Researcher: This site on the anti-sigma factor antagonist from Mycolicibacterium mixes greasy helical side chains with hydroxyl groups and an arginine. A binder has to cover the former while accommodating the latter.

The target sequence is: MSPDPATCTIDERRIGAVTVLAVTGTVDMITSPQLEAALTAAIAETPQAIIVDLSAVDFLASTGMGVLVAAHDALPAGIRFAVVADGPATSRPLDLIGFAGVLGVVPTLDAALSAVTG

The starting 93-residue helical minibinder is: SEAATRRYMLNPLDVLERIVRKELRKAKRRGKPEHVKTFKKLLKKIKKLRKGIKAGEDLGKPLYAFHKLMDRAIAYVLKVQDENAAEDAANNN

Predicted starting complex, target first:
Amino acid sequence: MSPDPATCTIDERRIGAVTVLAVTGTVDMITSPQLEAALTAAIAETPQAIIVDLSAVDFLASTGMGVLVAAHDALPAGIRFAVVADGPATSRPLDLIGFAGVLGVVPTLDAALSAVTG
Amino acid sequence: SEAATRRYMLNPLDVLERIVRKELRKAKRRGKPEHVKTFKKLLKKIKKLRKGIKAGEDLGKPLYAFHKLMDRAIAYVLKVQDENAAEDAANNN
């Protein structure tokens, strides 16, 4: 067992009326509450859209996928949602279980911004 | 809500079952008995968990079991898909 716990850091910023949550590290049972809290806070501020950027995530467990789906399902009408993921740790498992379409998974932040503002 | 939580678990279980059945058929065709055995076990666990979710009153235990099964099944399916792709690439040349 590793002596260091899994780490997850979330950097929140606004690009216009869009909130971007840039997630780094591991999203699993231990760390997914951090993502859940950030999403809950972001939704409460009623931005035009929320983008979850997973490009720096090296492991995404089912609990993390669940947090993303729950946040998507909890969105007030009119708030757009997208996920940035392009890699074996993130987009592959999301594609496999059918969450990619629902979550609006796209490979780059630019694509996500286009999707939620177009 | 409890209805949303059940839907959260049931929908990906349905998708996962379809994928595992497809992978099971491939494993039989490719002559991979260890994979066949594992996929059959996974299907059995998926079906059992779905029944418990549909019938259950308490979602705490099924939710934990759901996450464990999903992580295990996703990892195994992706591993087998990678093995099959590597084998196909080798045979293509």

How do they meet?

Modeller: The binder's first and third helices lie against the target, mainly around target residues 61 to 69 and 92 to 99. All structures and binding changes here are computed predictions, not laboratory measurements. Each mutant is made from and compared with the current lead, initially the starting design.

Researcher: What does arginine in place of the binder's Gln81 do?

Modeller: Predicted affinity is about the same. Either side chain on this third-helix position only grazes the target's Arg92 and Leu96, so glutamine stays.

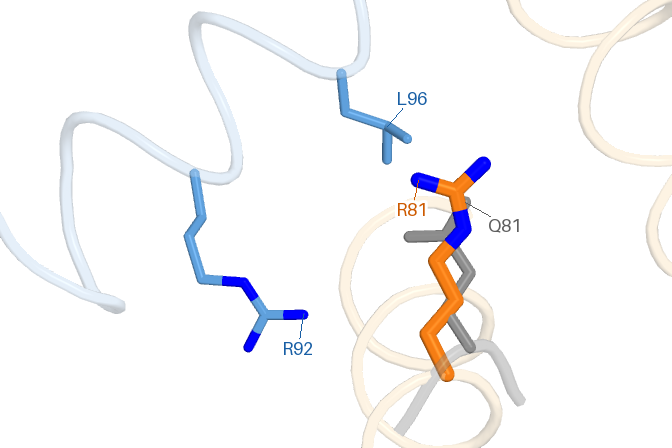
Arginine (orange) in place of Gln81 (gray), with target Arg92 and Leu96 (blue). Dashes in these pictures mark polar contacts in a single prediction; the text follows the consensus of the predictions, so the two can differ.

Researcher: And glutamate in place of Tyr8, with arginine in place of Leu78?

Modeller: The modelled interaction gets far weaker, and the binder has no reliable placement. In the lead, Tyr8 covers target Gly66 and Val69, while Leu78 rests against target Arg92, Pro93 and Leu96. Charges probably suit these largely nonpolar contacts poorly, though neither mutation can be blamed alone.

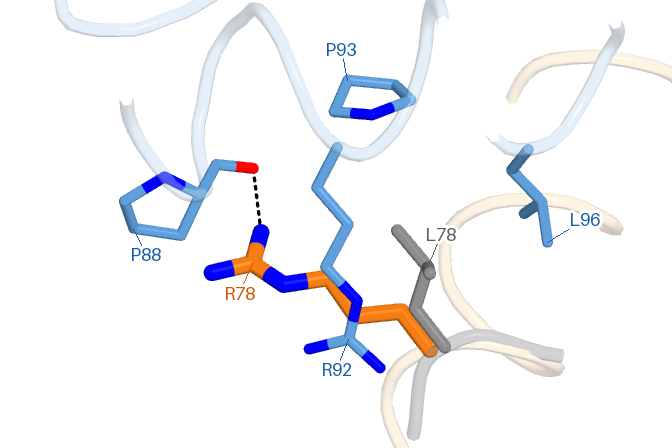
Arginine in place of Leu78, with target Pro88, Arg92, Pro93 and Leu96.

Researcher: Aspartate in place of Glu87?

Modeller: Predicted affinity holds level. Neither acid makes lasting contact with the target from this far along the third helix.

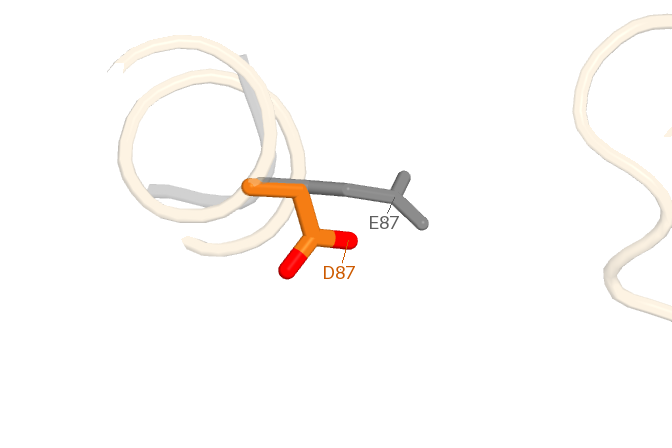
Aspartate in place of Glu87, with no target residue close enough to draw.

Researcher: What about tyrosine in place of Asp71?

Modeller: Predicted affinity is far lower. The aspartate nestles against target Ala61 and Ser62 and hydrogen-bonds to that serine's backbone. With tyrosine, the complex becomes uncertain, suggesting that a bulky ring cannot replace a compact hydrogen-bond acceptor.

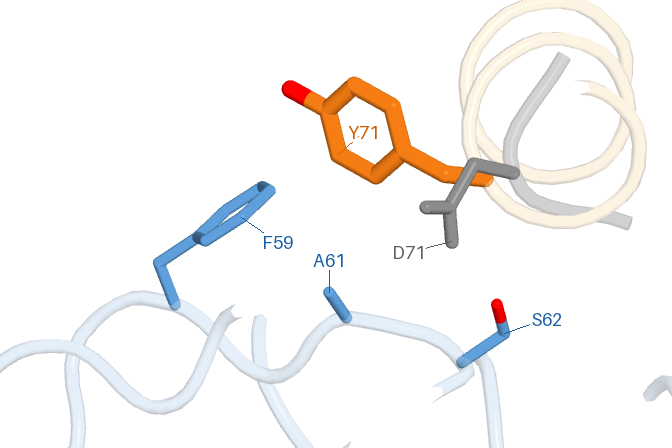
Tyrosine in place of Asp71, with target Phe59, Ala61 and Ser62.

Researcher: Arginine in place of Val77?

Modeller: The modelled interaction gets weaker. Both residues touch target Leu96, and binder His67 and Asp71 even gain hydrogen bonds to target Ser62. The contacts leave the loss unexplained, though a long, charged side chain may be a poorer partner for leucine.

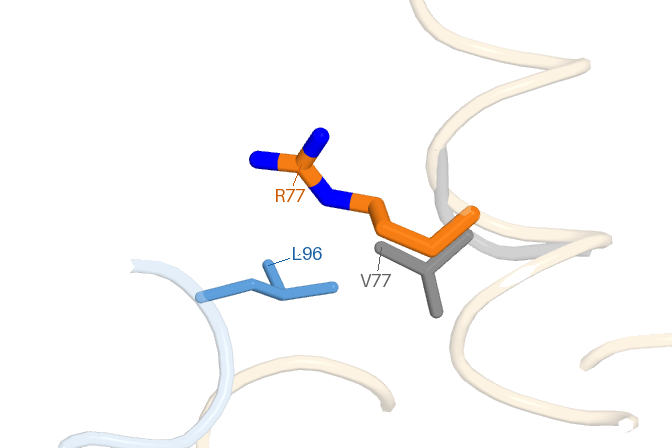
Arginine in place of Val77, with target Leu96.

Researcher: Tyrosine in place of Asp71 again, now with lysine in place of Asp82?

Modeller: Predicted affinity is much lower, with no dependable binding arrangement. The binder's Asp82 forms a salt bridge with target Arg92, which lysine would be expected to repel. But the tyrosine alone causes a large drop, so lysine's share is unknown.

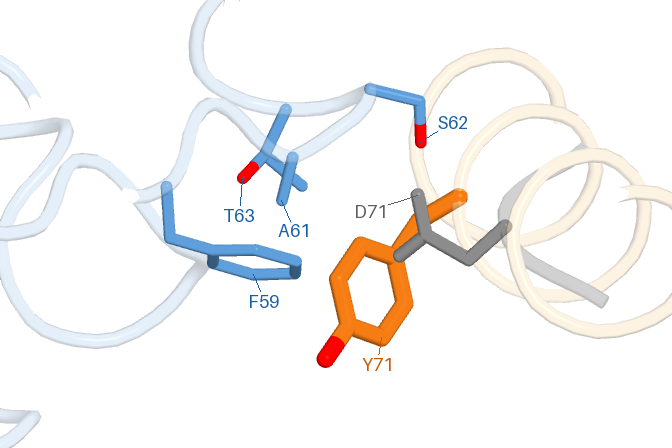
Tyrosine in place of Asp71, with target Phe59, Ala61, Ser62 and Thr63.

Researcher: How does leucine in place of Ile74 fare?

Modeller: The modelled interaction is about as strong. Leucine keeps target Leu96 and Ile97 but loses Pro93, while binder Pro12 and Leu16 now reach target Ile97. It looks like an even trade, and isoleucine stays.

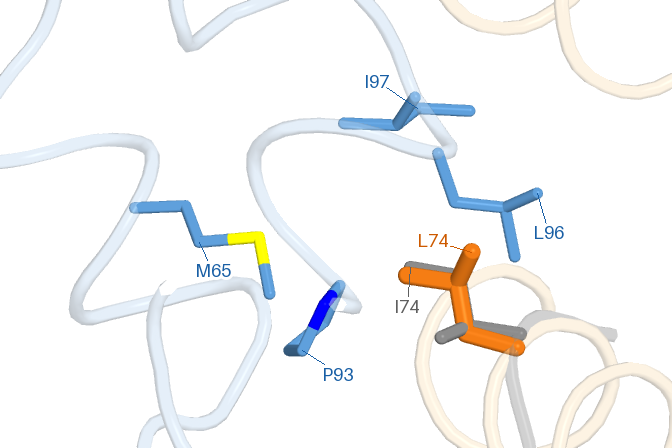
Leucine in place of Ile74, with target Met65, Pro93, Leu96 and Ile97.

Researcher: And leucine in place of Ile19, on the first helix?

Modeller: Predicted affinity is essentially unchanged. Either isomer meets target Leu96, and binder Leu78 loses touch with target Pro93 at no evident cost.

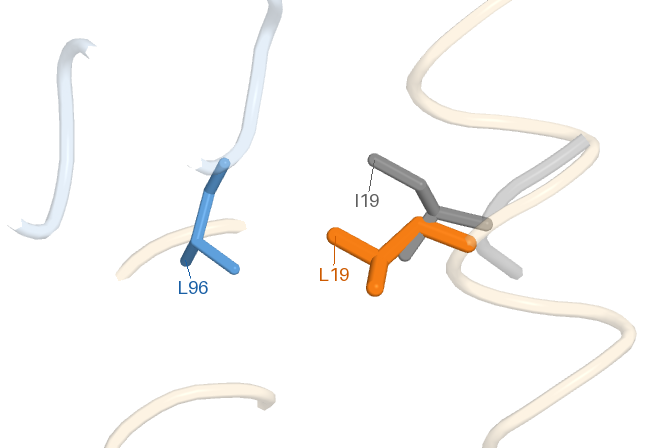
Leucine in place of Ile19, with target Leu96.

Researcher: Tryptophan in place of Val77?

Modeller: This mutant's modelled interaction is far weaker. Tryptophan still reaches target Leu96, and binder Asp71 gains a hydrogen bond to target Ser62, but binder Leu78 loses target Pro93 and Leu96. The large ring may crowd its neighbour off the surface. Together with the arginine mutant, this suggests position 77 needs something small.

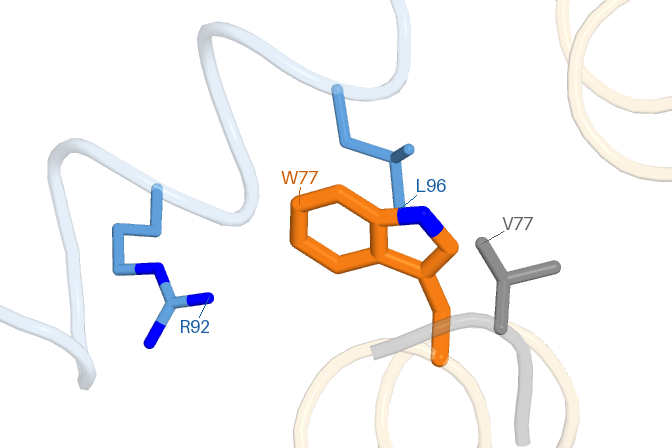
Tryptophan in place of Val77, with target Arg92 and Leu96.

Researcher: Glutamine in place of Asp71?

Modeller: Predicted affinity is lower. Glutamine keeps target Ala61 and the backbone hydrogen bond to target Ser62, but neither it nor binder His67 fits snugly against that serine. Binder Arg7 gains a salt bridge with target Asp73, and binder Tyr8 trades target Gly66 for Ala70. The longer, neutral side chain seems to shift how the binder sits.

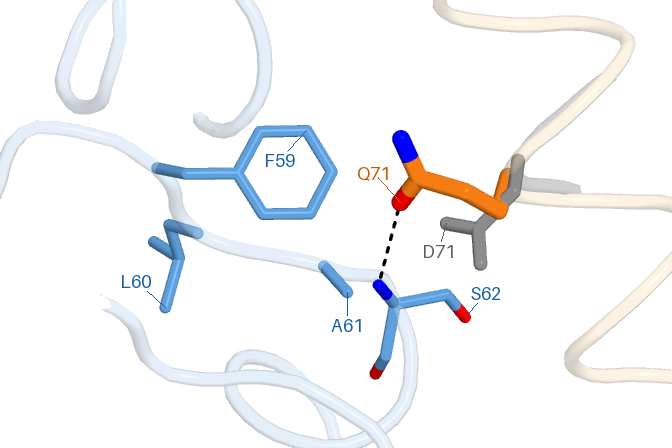
Glutamine in place of Asp71, with target Phe59, Leu60, Ala61 and Ser62.

Researcher: And valine in place of Asp71?

Modeller: The modelled interaction gets much weaker, and the binder's position becomes doubtful. Valine is compact, but its side chain cannot hydrogen-bond. This position apparently needs both short reach and an acceptor.

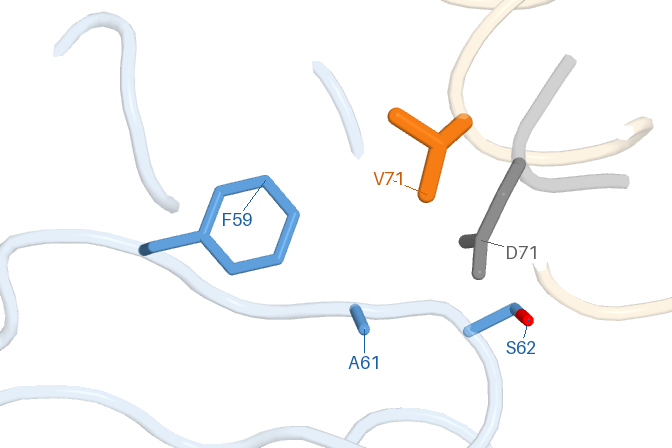
Valine in place of Asp71, with target Phe59, Ala61 and Ser62.

Researcher: Valine in place of Ile19?

Modeller: Predicted affinity is higher, and this mutant replaces the starting design as the current lead. Valine retains target Leu96, while binder Tyr8 gains target Phe99. Since leucine makes no difference here, the smaller size may be what lets the first helix settle better.

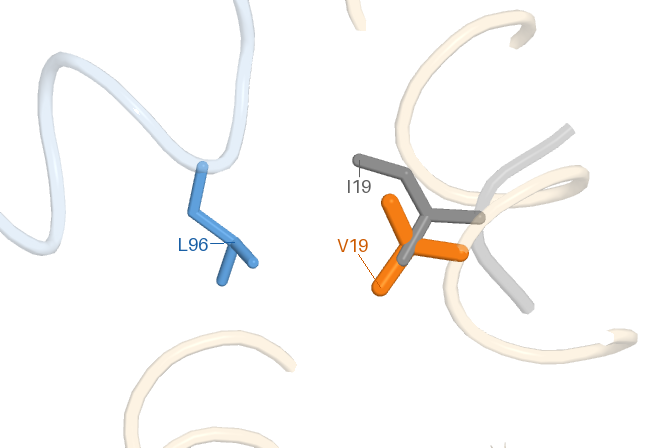
Valine in place of Ile19, with target Leu96.

Researcher: What happens with tyrosine in place of Leu78?

Modeller: The modelled interaction gets weaker. Tyrosine keeps target Arg92, Pro93 and Leu96 and adds a hydrogen bond to the arginine's backbone, but binder Ile74 loses target Pro93. Accommodating the hydroxyl-bearing ring may cost more than the bond returns.

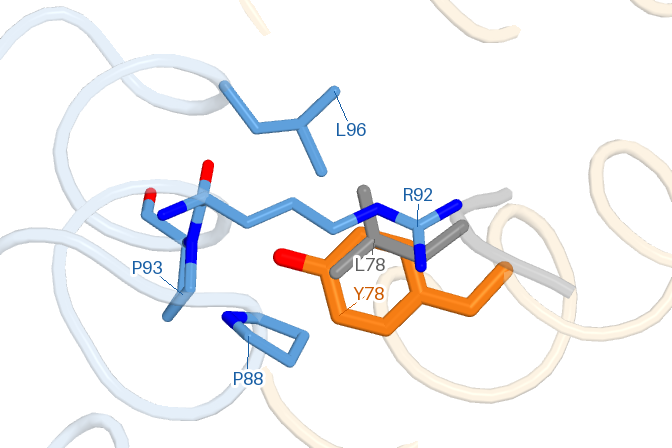
Tyrosine in place of Leu78, with target Pro88, Arg92, Pro93 and Leu96.

Researcher: Valine in place of the binder's Pro62?

Modeller: Predicted affinity is higher, so the mutation joins Val19 in the current lead. Neither residue stays in touch with the target, so contacts offer no explanation. Proline lacks a backbone amide hydrogen, and replacing it may steady the third helix.

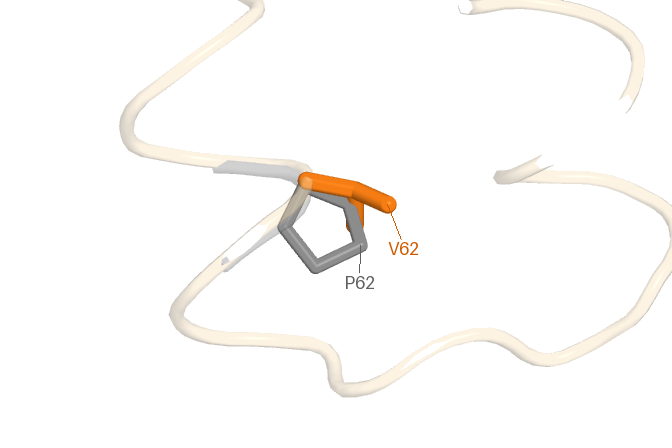
Valine in place of Pro62, with no target residue close enough to draw.

Researcher: Serine in place of His67?

Modeller: That lowers predicted affinity. Histidine hydrogen-bonds to target Ser62 and lies against both it and Thr63. The new serine offers only a backbone hydrogen bond with target Ser62. Binder Asp71 gains a bond there too, but apparently cannot make up for the ring's lost coverage.

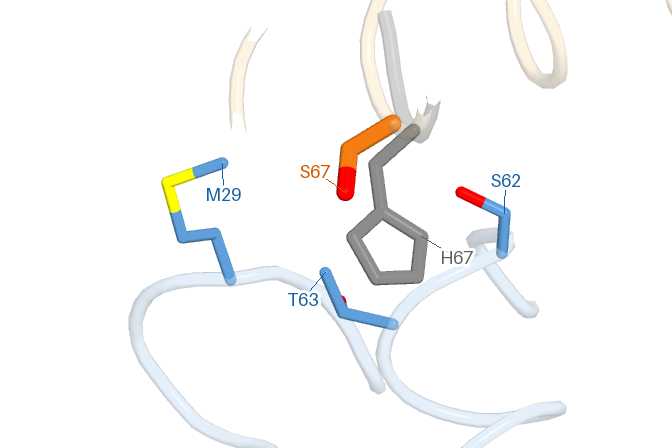
Serine in place of His67, with target Met29, Ser62 and Thr63.

Researcher: Threonine in place of Pro12, with alanine in place of Gly52?

Modeller: The modelled interaction gets stronger, and both mutations enter the current lead. Proline rests on target Phe99, whereas threonine only brushes it and Ile97. Position 52, in the second helix, makes no sustained target contact either way. Binder Leu16 gains target Ile97, binder Met70 gains target Ser62, and binder Ile74 exchanges target Ile97 for Met65. Both mutations remove poor helix formers, which may help, but their effects cannot be separated.

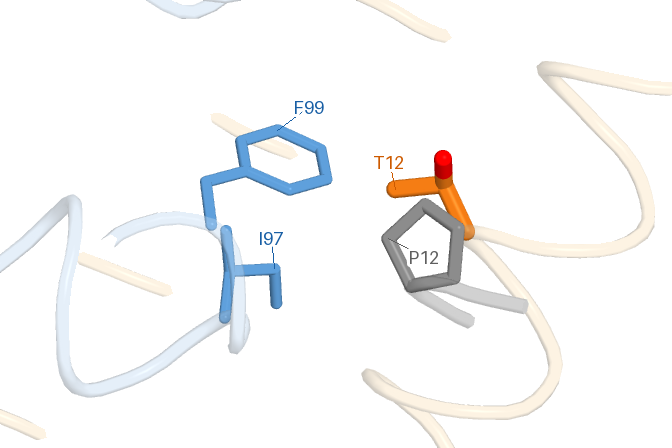
Threonine in place of Pro12, with target Ile97 and Phe99.

Researcher: Phenylalanine in place of both Tyr8 and Leu78?

Modeller: Predicted affinity stays about level, so neither is kept. Binder Phe8 holds target Val69 and Phe99 but loses Gly66, and binder Phe78 keeps leucine's partners. Binder Ile74 regains target Ile97 while losing Met65 and Pro93, and binder Leu16 loses target Ile97. The uncharged rings seem tolerated as a pair.

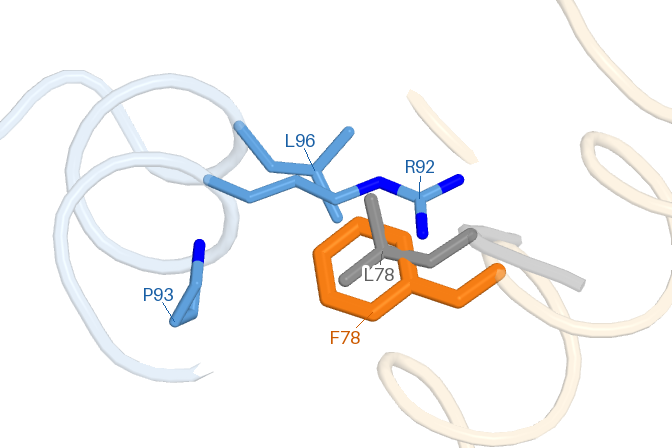
Phenylalanine in place of Leu78, with target Arg92, Pro93 and Leu96.

Researcher: Which design ranks best overall?

Modeller: The one carrying Thr12, Val19, Ala52 and Val62, with far higher predicted affinity than the start and a confidently modelled interface.

Its sequence is: SEAATRRYMLNTLDVLERVVRKELRKAKRRGKPEHVKTFKKLLKKIKKLRKAIKAGEDLGKVLYAFHKLMDRAIAYVLKVQDENAAEDAANNN

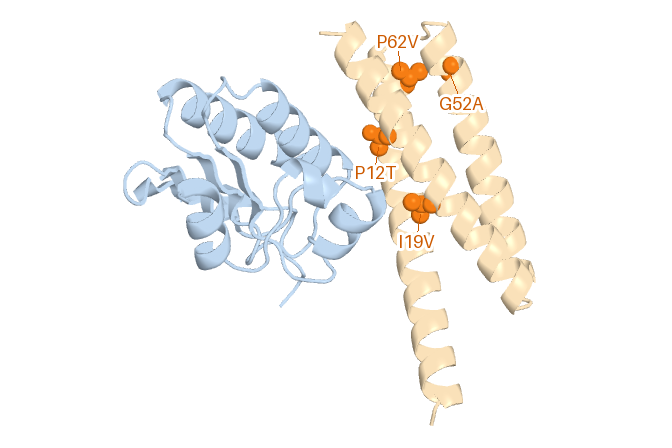
The final complex, with the target pale blue, the binder pale orange and side chains that differ from the start as orange spheres.

Researcher: So what does this target want from a binder?

Modeller: At target Ser62, the predictions favor a short hydrogen-bond acceptor, binder Asp71, beside the ring of binder His67. Over target Pro93, Leu96 and Ile97, they favor nonpolar binder residues of fitting size: valine at 19 and 77, isoleucine or leucine at 74, and leucine at 78. Binder Tyr8 covers target Val69 and Phe99, and binder Asp82 pairs with target Arg92, though neither is varied alone. Replacing helical proline also appears useful, even away from the interface.

The predictions disfavor longer or nonpolar side chains at binder position 71, serine at 67, bulk at 77, tyrosine at 78, and charges at 8 and 78 together. An extra hydrogen bond here does not appear to repay lost packing.